The site on this target poses a mixed problem. A run of acidic side chains lies beside small nonpolar patches built from alanine, proline, leucine and valine, and an exposed strand offers its backbone for pairing. A binder must answer negative charge in one place and cover greasy surface in another, often with neighbouring residues. The target is a DUF6504 family protein from Nonomuraea, and the sequence shown may be only one domain of it. The binder is a nanobody, numbered sequentially along its chain. Every structure and every outcome described here is a computed prediction; nothing was measured.

Target sequence: MKVVNQLVAVETEADDDAPYPLGRPTTFTWERPGGKRVYRVREILGSWATSRLWWTDNLPHDAPLDIWHYRLEAQSPQGSGVLVLTLDVARQEWRLTGFED

Starting nanobody, the first reference: QVQLQESGGGLEQAGDSLRLSCAASGLTSSKYVAGWFRQAPGKEREFVAYINSNGRFTYYTNSVKGRFTISRDNAKNTVYLQMNSLKPEDTAVYYCARTRRLLNITAPSSYTYWGQGTQVTVSS

The two are predicted to dock like this:
Amino acid sequence: MKVVNQLVAVETEADDDAPYPLGRPTTFTWERPGGKRVYRVREILGSWATSRLWWTDNLPHDAPLDIWHYRLEAQSPQGSGVLVLTLDVARQEWRLTGFED
Amino acid sequence: QVQLQESGGGLEQAGDSLRLSCAASGLTSSKYVAGWFRQAPGKEREFVAYINSNGRFTYYTNSVKGRFTISRDNAKNTVYLQMNSLKPEDTAVYYCARTRRLLNITAPSSYTYWGQGTQVTVSS
């Protein structure tokens, strides 16, 4: 797993699956020095939620502290791969955080 | 054909409550996310609230948190906005919107279908 940290725009599709607060990710663009790569999500291999630690940890949290992680197989014209997106639910920010060869 | 119809707008005094409804036809409600937007005279349409397709996740603009509640009844193809503790700043035309494909929940351009709006006026 190679680590990156890039804000990305992610298109989603509405889905009645319970774990997808903003819908299922379908398309995103990885901006690289050599140009943009547009990825289409082929399969979600796994998804999970973690919580940001708040310094007053006696607050449980169903709160907007959730970070959702998506390990997914996606394809671009330059090739396919396994990538990791994160969604900061509170900020509505998607990030590309990793990829595998 | 997809149609969205807002109802429930009116003239209220500050501190009052009001419930807006948005009935949909021509779509299966459980396959769409929904949002409420509002537009005051001379201003751009702004995000108010979002609800996902099964109703388990909601999100609000900061100025309405704790006062407004979005909900949905998929059996009735209807989305609601309960507006409590109304303020003069809440005066606007309120629009409901729905989409299946979503890029940004706060951007009007992300939503495919729109109602015609309902006026909410809050006086001091």
């Amino acid at each position: 797993m190679k680590v990156v940290n890039q804000l990305v725009a992610v298109e989603t599709e509405a889905d009645d699956d319970a774990p997808y607060p903003l819908g299922r990710p379908t398309t995103f663009t990885w901006e690289r020095p050599g140009g943009k790569r547009v990825y289409r999500v082929r399969e979600i291999l796994g998804s999970w939620a973690t919580s940001r630690l708040w310094w007053t940890d006696n607050l449980p949290h169903d709160a907007p502290l959730d970070i959702w992680h998506y390990r997914l197989e996606a394809q671009s014209p330059q090739g396919s791969g396994v990538l990791v997106l994160t969604l900061d639910v509170a900020r509505q920010e998607w990030r590309l955080t990793g990829f595998e060869d | 054909q997809v149609q969205l119809q807002e109802s429930g707008g009116g003239l209220e005094q500050a501190g009052d409550s009001l419930r807006l409804s948005c009935a949909a036809s021509g779509l299966t409600s459980s396959k769409y996310v929904a949002g409420w937007f509002r537009q005051a005279p001379g201003k751009e349409r702004e995000f108010v609230a979002y609800i996902n397709s099964n109703g388990r996740f909601t999100y609000y603009t900061n100025s309405v948190k704790g006062r407004f509640t979005i909900s949905r009844d998929n059996a009735k193809n209807t989305v609601y906005l309960q507006m409590n503790s109304l303020k003069p700043e809440d005066t606007a035309v309120y629009y409901c919107a729905r989409t299946r494909r979503l890029l940004n929940i706060t951007a009007p351009s992300s939503y495919t279908y729109w109602g015609q709006g309902t006026q909410v006026t809050v006086s001091s």

In the starting model, CDR3 of the binder runs along the target's strand. Binder Leu102 pairs backbone to backbone with target Thr12, Arg100 forms a salt bridge with Glu13, Leu103 rests against Glu11, and Ile105 covers Leu22 and Gln92. From CDR2, Tyr50 and Phe57 reach Pro21, Ser53 bonds to the backbone of Asp15, and Tyr59 bonds to the backbone of Ala90. Val33 in CDR1 sits against Ala14.

## Mutant 1: S53R/I105L

The substitutions fall in CDR2 (S53R) and CDR3 (I105L). This mutant ranks far worse in the predictions, and the reference stands. Ser53 had given a side-chain hydrogen bond to the backbone of Asp15, and Ile105 had covered Leu22 and Gln92. The model finds no reliable placement for the mutant, so its new contacts cannot be read. Arginine's charge looks suited to the nearby acids, so its bulk in place of a small serine may be the trouble, though I105L could share the blame.

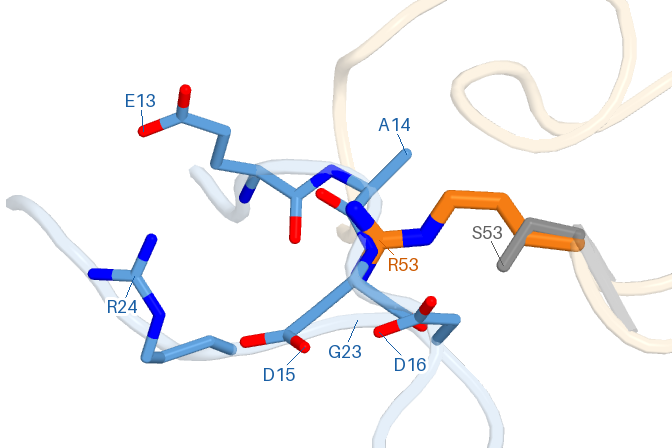
S53R (orange) over the old serine (gray), laid onto the reference pose, with target residues including Asp15 and Asp16 in blue. Only one of the repeated predictions is pictured each time, with dashes for its possible hydrogen bonds; some don't hold up in repeat predictions, and the text doesn't count them.

## Mutant 2: Y50G/T99P

Y50G is in CDR2 and T99P in CDR3. Predicted affinity is far lower, and the reference is unchanged. Tyr50 had bonded to the backbone of Pro21 and lain against Leu22, while Thr99 made only slight contact with Ala14. The mutant's binding pose is uncertain. Glycine has no side chain to put in tyrosine's place, a likely reason for some of the loss; the part played by proline is unknown.

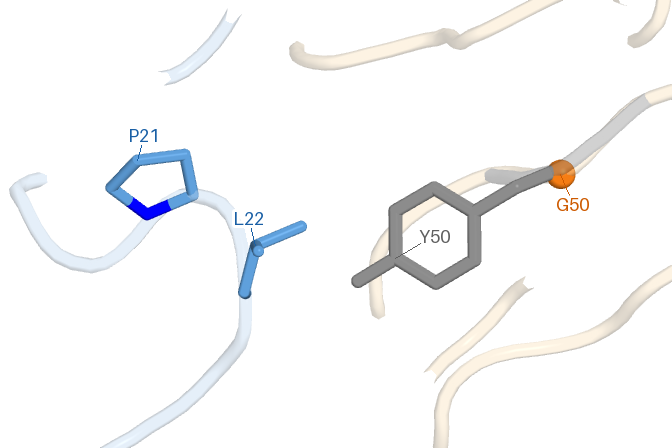
Y50G laid onto the reference pose, beside target Pro21 and Leu22.

## Mutant 3: T99R/I105L

Both substitutions are in CDR3. The mutant is expected to be a much weaker binder, so the reference stays. Thr99 had only grazed Ala14, and Ile105 had covered Leu22 and Gln92; neither replacement settles into a trustworthy position. Leucine matches isoleucine in size and polarity, and arginine could in principle suit an acidic surface. The contacts do not explain the result.

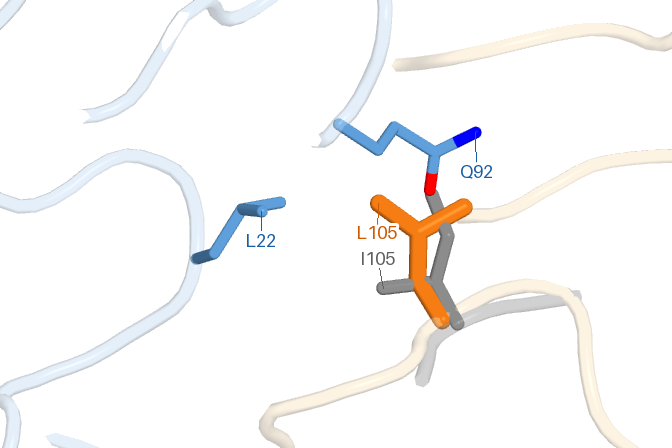
I105L laid onto the reference pose, beside target Leu22 and Gln92.

## Mutant 4: F57Y/S110T

F57Y is in CDR2 and S110T late in CDR3. This mutant ranks better in the predictions and becomes the reference, carrying both substitutions forward. Residue 57 lies against Pro21 before and after, and residue 110 has no steady contact with the target either way. Nearby, Leu102 now also covers Glu13 and Ala14, but loses one of its backbone hydrogen bonds to Thr12, and Leu103 loses its firm contact with Glu11. Tyrosine keeps the aromatic ring and adds a polar group, which may suit a site with both greasy and acidic parts.

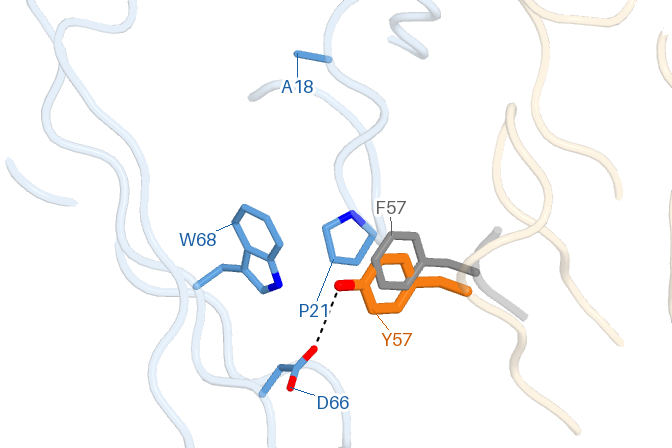
F57Y, with target Ala18, Pro21, Asp66 and Trp68.

## Mutant 5: N54F/L103R

N54F is in CDR2 and L103R in CDR3. Predicted affinity is about the same, and the reference is kept. Asn54 had only touched Pro19, whereas Phe54 spreads over Asp16, Asp17, Ala18 and Pro19. Leu103 had made light contact with Ala9, Val10 and Glu11; Arg103 lies against Glu11 and forms a salt bridge with it, as opposite charges should. The contacts do not show why these apparent gains bring no predicted benefit.

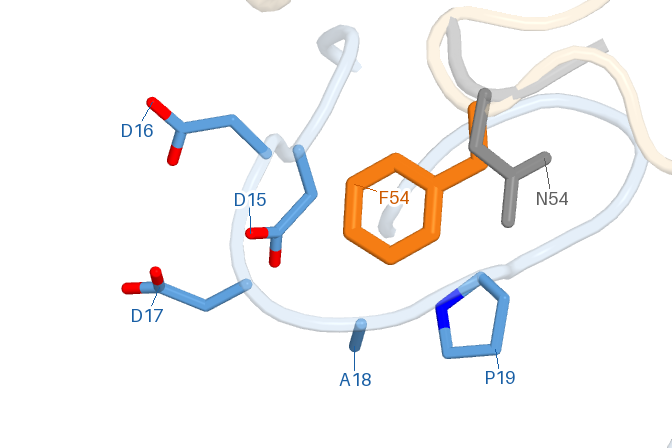
N54F, with target residues Asp15 through Pro19.

## Mutant 6: S30R/Y57R

S30R is in CDR1 and Y57R in CDR2. Expected binding is far weaker, and the reference does not change. Ser30 had made a marginal contact with Asp16, and Tyr57 had lain against Pro21. No dependable pose emerges for either arginine. One plausible reason is that a charged, non-aromatic chain is a poor substitute for tyrosine against proline, but the two substitutions are not separated.

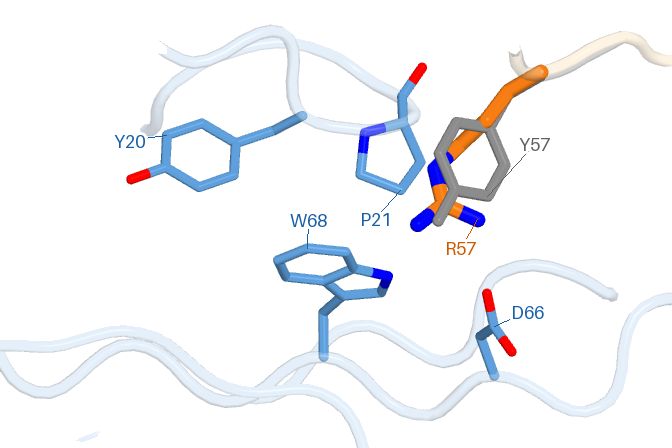
Y57R laid onto the reference pose, with target Tyr20, Pro21, Asp66 and Trp68.

## Mutant 7: T99I/L102A/L103I

All three substitutions are in CDR3. The mutant ranks far worse by prediction; the reference holds. Leu102 had paired with the backbone of Thr12 while its side chain covered Glu13, Ala14 and Leu22. Thr99 and Leu103 had made only light contacts, with Ala14 and with the strand from Ala9 to Glu11. The model cannot place the altered loop with confidence. Alanine is probably too small to replace Leu102's cover, although either isoleucine might contribute.

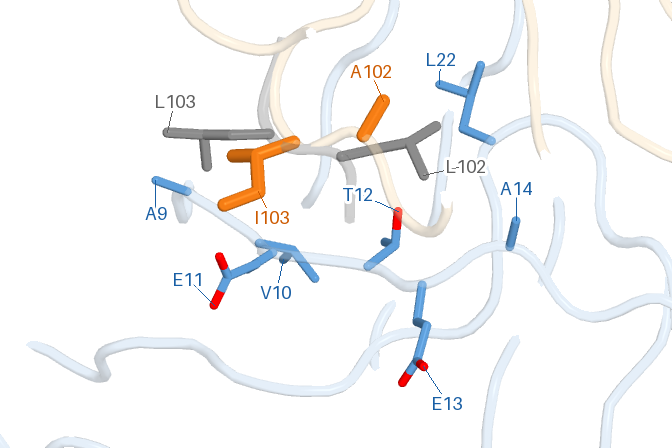
L102A and L103I laid onto the reference pose, with target residues Ala9 through Ala14 and Leu22.

## Mutant 8: Y57L/L103S/I105F

Y57L is in CDR2; L103S and I105F are in CDR3. Predicted affinity is much lower, leaving the reference in place. Tyr57 had rested on Pro21, Leu103 had brushed Ala9, Val10 and Glu11, and Ile105 had covered Leu22 and Gln92. The new arrangement is unresolved. Leucine removes both the aromatic ring and the polar group at position 57, which may matter, but three simultaneous substitutions leave the cause open.

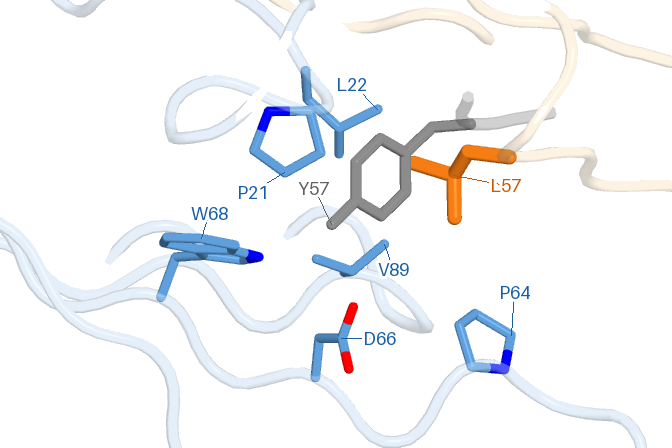
Y57L, with target Pro21, Leu22, Pro64, Asp66, Trp68 and Val89.

## Mutant 9: Y50G/L102G

Y50G is in CDR2 and L102G in CDR3. It is expected to be a far weaker binder, and the reference remains. Tyr50 had bonded to the backbone of Pro21 and covered Leu22; Leu102 had paired with Thr12 and covered Glu13, Ala14 and Leu22. The predicted complex is no longer well defined. Two glycines strip away both side chains over Leu22, which probably costs nonpolar contact, in proportions that cannot be divided.

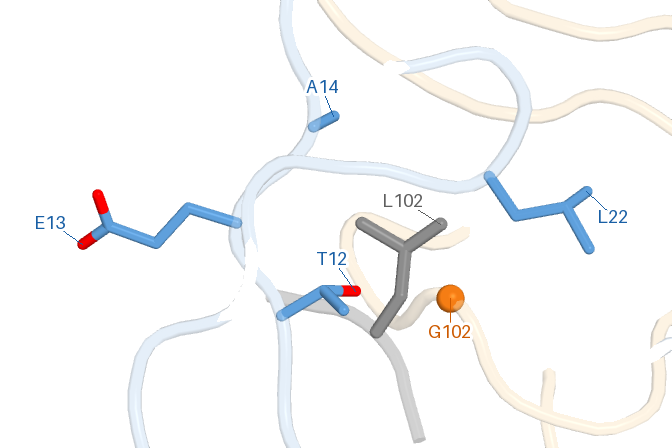
L102G, with target Thr12, Glu13, Ala14 and Leu22.

## Mutant 10: Y57N/R101N/L102D

Y57N is in CDR2; R101N and L102D are in CDR3. In the predictions this mutant ranks far worse, and the reference is retained. Tyr57 had lain against Pro21, Arg101 had lightly touched Glu11, Thr12 and Glu13, and Leu102 had covered Glu13, Ala14 and Leu22. How the mutant would sit is unclear. Aspartate brings negative charge close to Glu13, so repulsion is a reasonable inference, though the other two substitutions may also hurt.

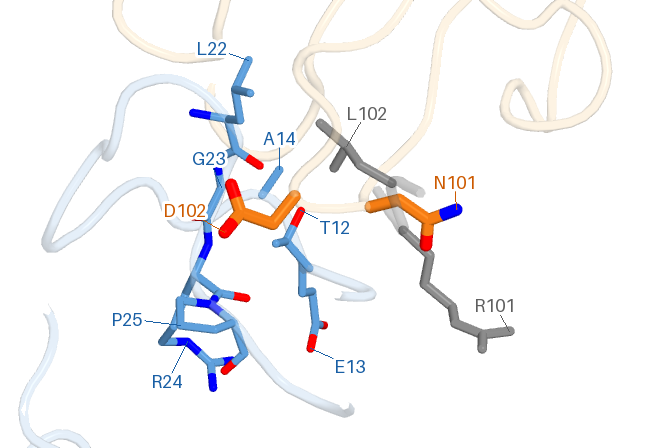
L102D and R101N laid onto the reference pose, with target Thr12, Glu13, Ala14, Leu22 and their neighbours.

## Mutant 11: Y57W/I105S

Y57W is in CDR2 and I105S in CDR3. Predicted affinity drops a long way; the reference is unaltered. Tyr57 had rested against Pro21, and Ile105 against Leu22 and Gln92. Neither new side chain has a reliable position. Tryptophan is still aromatic, while serine is small and polar where isoleucine had covered leucine. Lost nonpolar cover at 105 may therefore contribute, but tryptophan's larger size cannot be ruled out.

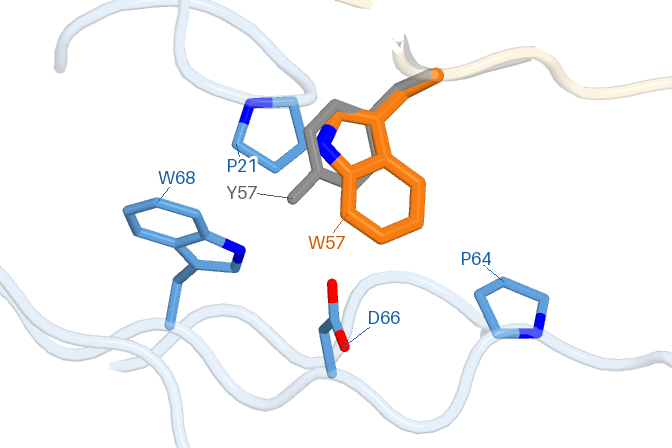
Y57W laid onto the reference pose, with target Pro21, Pro64, Asp66 and Trp68.

## Mutant 12: Y57F/L103G

Y57F returns CDR2 to its starting residue, and L103G is in CDR3. The mutant is expected to bind far more weakly, and the reference persists. Tyr57 had lain against Pro21, and Leu103 had lightly touched Ala9, Val10 and Glu11. The model offers no firm pose. The starting design also had Phe57, yet it trailed this reference by a smaller margin, so L103G probably accounts for much of the loss. Glycine removes the whole leucine side chain.

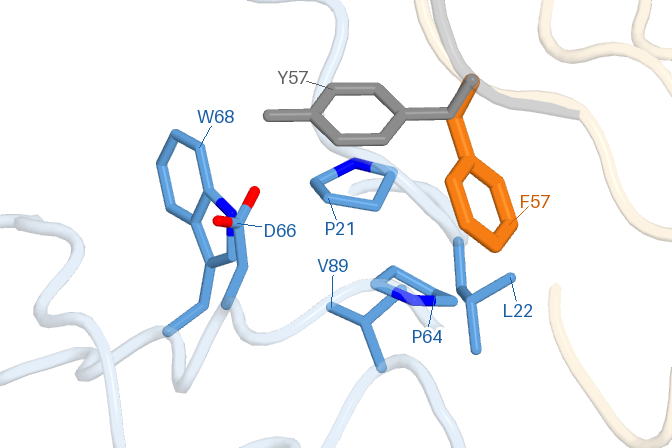
Y57F laid onto the reference pose, with target Pro21, Leu22, Pro64, Asp66, Trp68 and Val89.

## Mutant 13: S53V/L102E/L103E

S53V is in CDR2; L102E and L103E are in CDR3. This mutant ranks far worse in the computed order, so the reference carries on. Ser53 had made slight contact with Asp15 and Asp16, Leu102 had covered Glu13, Ala14 and Leu22, and Leu103 had skimmed the strand at Ala9, Val10 and Glu11. The mutant's placement is not credible enough to interpret. Two glutamates beside the target's Glu11 and Glu13 put like charges together, a probable reason for the drop; the effect of valine is hidden.

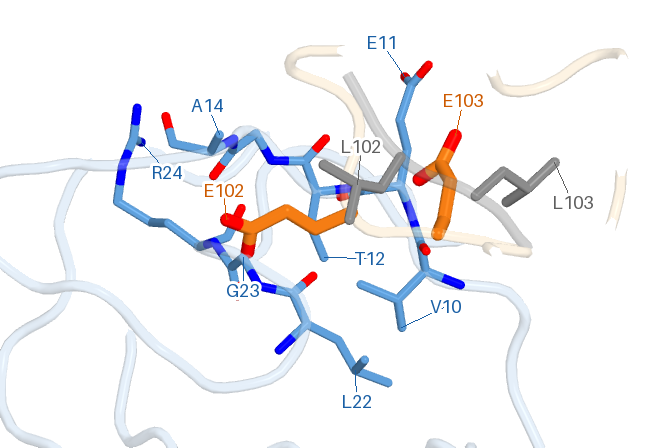
L102E and L103E laid onto the reference pose, with target residues including Glu11, Glu13, Ala14 and Leu22.

## Mutant 14: V33S/Y57F

V33S is in CDR1 and Y57F in CDR2. Predicted affinity is far lower, and the reference stays put. Val33 had made a small contact with Ala14, and Tyr57 had rested against Pro21. The predicted pose is again unsettled. Since Phe57 was already present in the less distant starting design, V33S is the likelier source of most of the loss, perhaps because serine is polar where valine had met alanine.

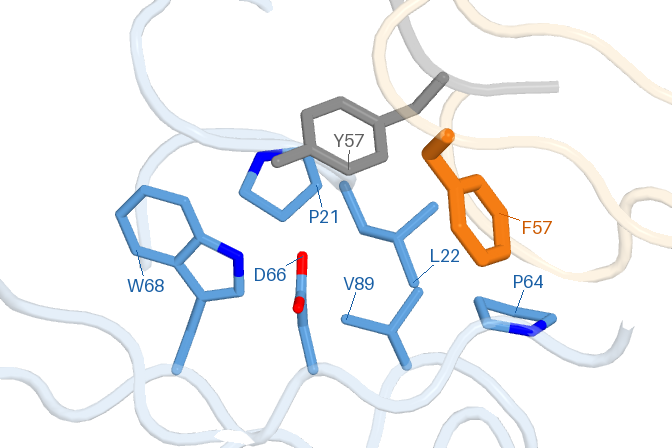
Y57F in the V33S/Y57F mutant, with target Pro21, Leu22, Pro64, Asp66, Trp68 and Val89.

## Mutant 15: L102H/L103K

The two substitutions are adjacent in CDR3. The mutant is expected to be a much weaker binder; the reference is not replaced. Leu102 had paired with Thr12 and covered Glu13, Ala14 and Leu22, while Leu103 had made light contact near Glu11. No convincing position is predicted for either new residue. Lysine's positive charge should suit Glu11, so the polar histidine in place of Leu102's greasy side chain is the more natural suspect, though this is unproven.

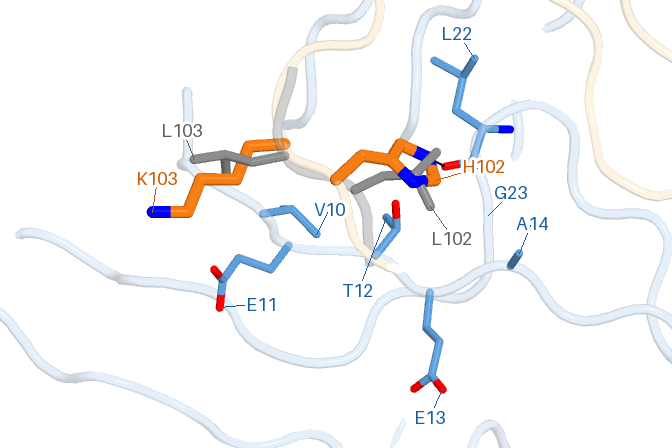
L102H and L103K, with target residues Val10 through Ala14, Leu22 and Gly23.

## Mutant 16: Y50M/T99A

Y50M is in CDR2 and T99A in CDR3. This mutant ranks better in the predictions and becomes the reference, with both substitutions kept. Met50 gives up tyrosine's bond to the backbone of Pro21 and only lightly meets Leu22; Ala99 keeps a slight contact with Ala14. Around them, Asn52 shifts its side-chain bond from the backbone of Tyr20 to that of Pro21, and Ser53 and Asn54 move against Asp16. Leu102 loses its cover of Glu13 and Ala14. Asn52 taking over the bond to Pro21 may offset the loss of Tyr50's, but the source of the net gain is unclear.

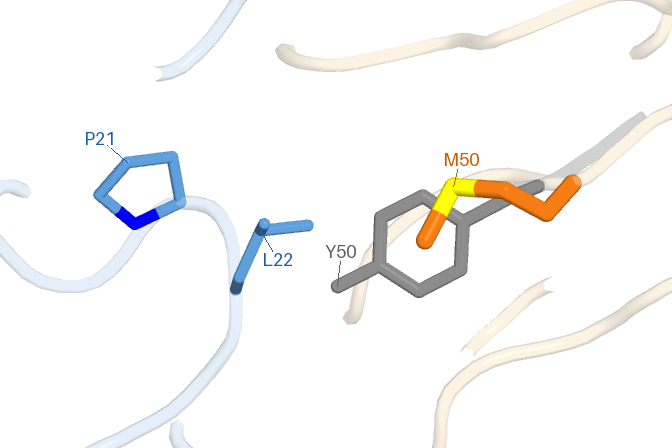
Y50M, with target Pro21 and Leu22.

## Mutant 17: N52S/N54Y/L102I

N52S and N54Y are in CDR2, and L102I is in CDR3. Predicted affinity is higher, so all three substitutions pass into the new reference. Ser52 trades Asn52's contacts with Pro21 for a hydrogen bond to Asp17. Tyr54 covers Asp16 and Asp17, and its backbone bonds to Asp17. Ile102 keeps the backbone pairing with Thr12 but moves its side-chain contact from Leu22 to Ala14. Lys31 gains a salt bridge with Asp15, and Ser53 bonds to that residue's backbone. The larger tyrosine probably helps by covering more of the acidic stretch, but its share cannot be isolated.

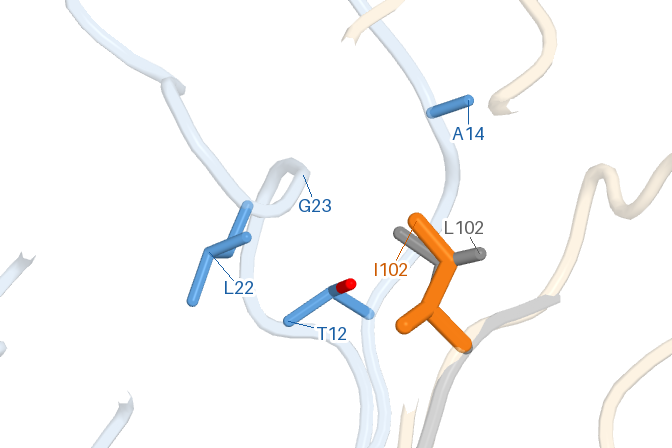
L102I, with target Thr12, Ala14, Leu22 and Gly23.

## Mutant 18: S52N/I105N

S52N restores the earlier CDR2 residue, and I105N is in CDR3. The mutant ranks far worse by prediction, and the reference is kept. Asn52 returns to Pro21 and its backbone, giving up the bond to Asp17. Asn105 bonds to Gln92 but no longer lies against it. Ser30 gains a bond to Asp16, yet Lys31 loses its salt bridge with Asp15, and the backbones of Ser53 and Tyr54 let go of Asp17. Losing these contacts with the acids plausibly weakens the predicted complex, though neither substitution can be blamed alone.

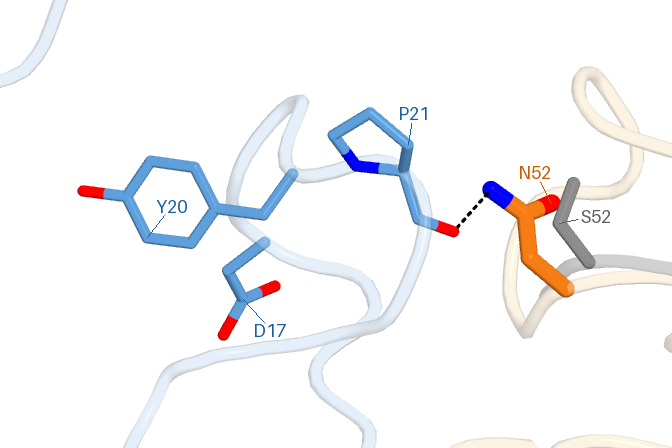
S52N, with target Asp17, Tyr20 and Pro21.

## What this target wants from a binder

The overall best is the reference set by N52S/N54Y/L102I, which also carries F57Y, S110T, Y50M and T99A. It ranks far better than the starting design, and its interface is predicted with confidence.

Best design: QVQLQESGGGLEQAGDSLRLSCAASGLTSSKYVAGWFRQAPGKEREFVAMISSYGRYTYYTNSVKGRFTISRDNAKNTVYLQMNSLKPEDTAVYYCARARRILNITAPSTYTYWGQGTQVTVSS

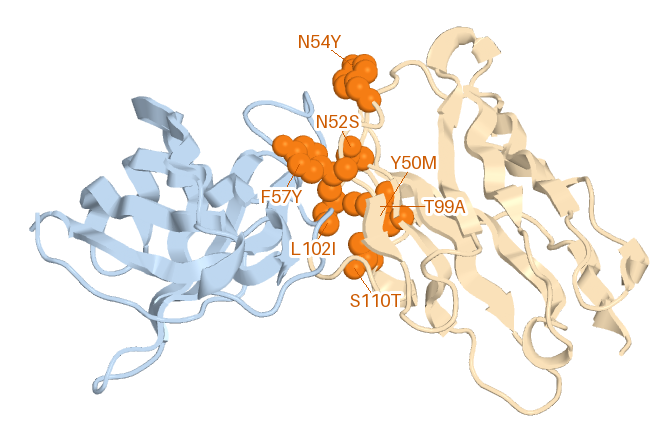
The whole final complex, target pale blue and binder pale orange, with side chains that differ from the start as orange spheres.

The predictions favor a CDR2 that meets the target's acids with small polar groups, backbone bonds and an aromatic ring. In the best model, Ser52 and Ser53 bond around Asp15 and Asp17, and Tyr54 covers Asp16 and Asp17. Phe54, tried alongside L103R, brought no gain, so extra contact here is not enough by itself. Positive charge fits at Lys31, Arg56 and Arg100, which form salt bridges with Asp15 and Asp16, Asp66, and Glu13 respectively; none of these three was varied. Positive charge is not welcome everywhere, since mutants with arginine at 53 or 57 fared badly.

At position 57, tyrosine is favored: it reaches Pro21, Pro64 and Val89 and bonds to Asp66. Position 50 tolerates methionine, but both mutants with glycine there ranked far worse. The unvaried Tyr59 adds contact with Leu22, Val89 and Gln92.

In CDR3, position 102 seems to want a medium-sized nonpolar side chain, leucine or isoleucine, beside its backbone pairing with Thr12. Mutants with alanine, glycine, histidine or an acid there all ranked far worse. Leucine is a sound choice at 103, where arginine was tolerated, and isoleucine is the safest at 105, where every replacement came in a losing mutant. Acids facing Glu11 and Glu13 are best avoided. Because every mutant combined substitutions, these are leanings for the next design, not settled rules.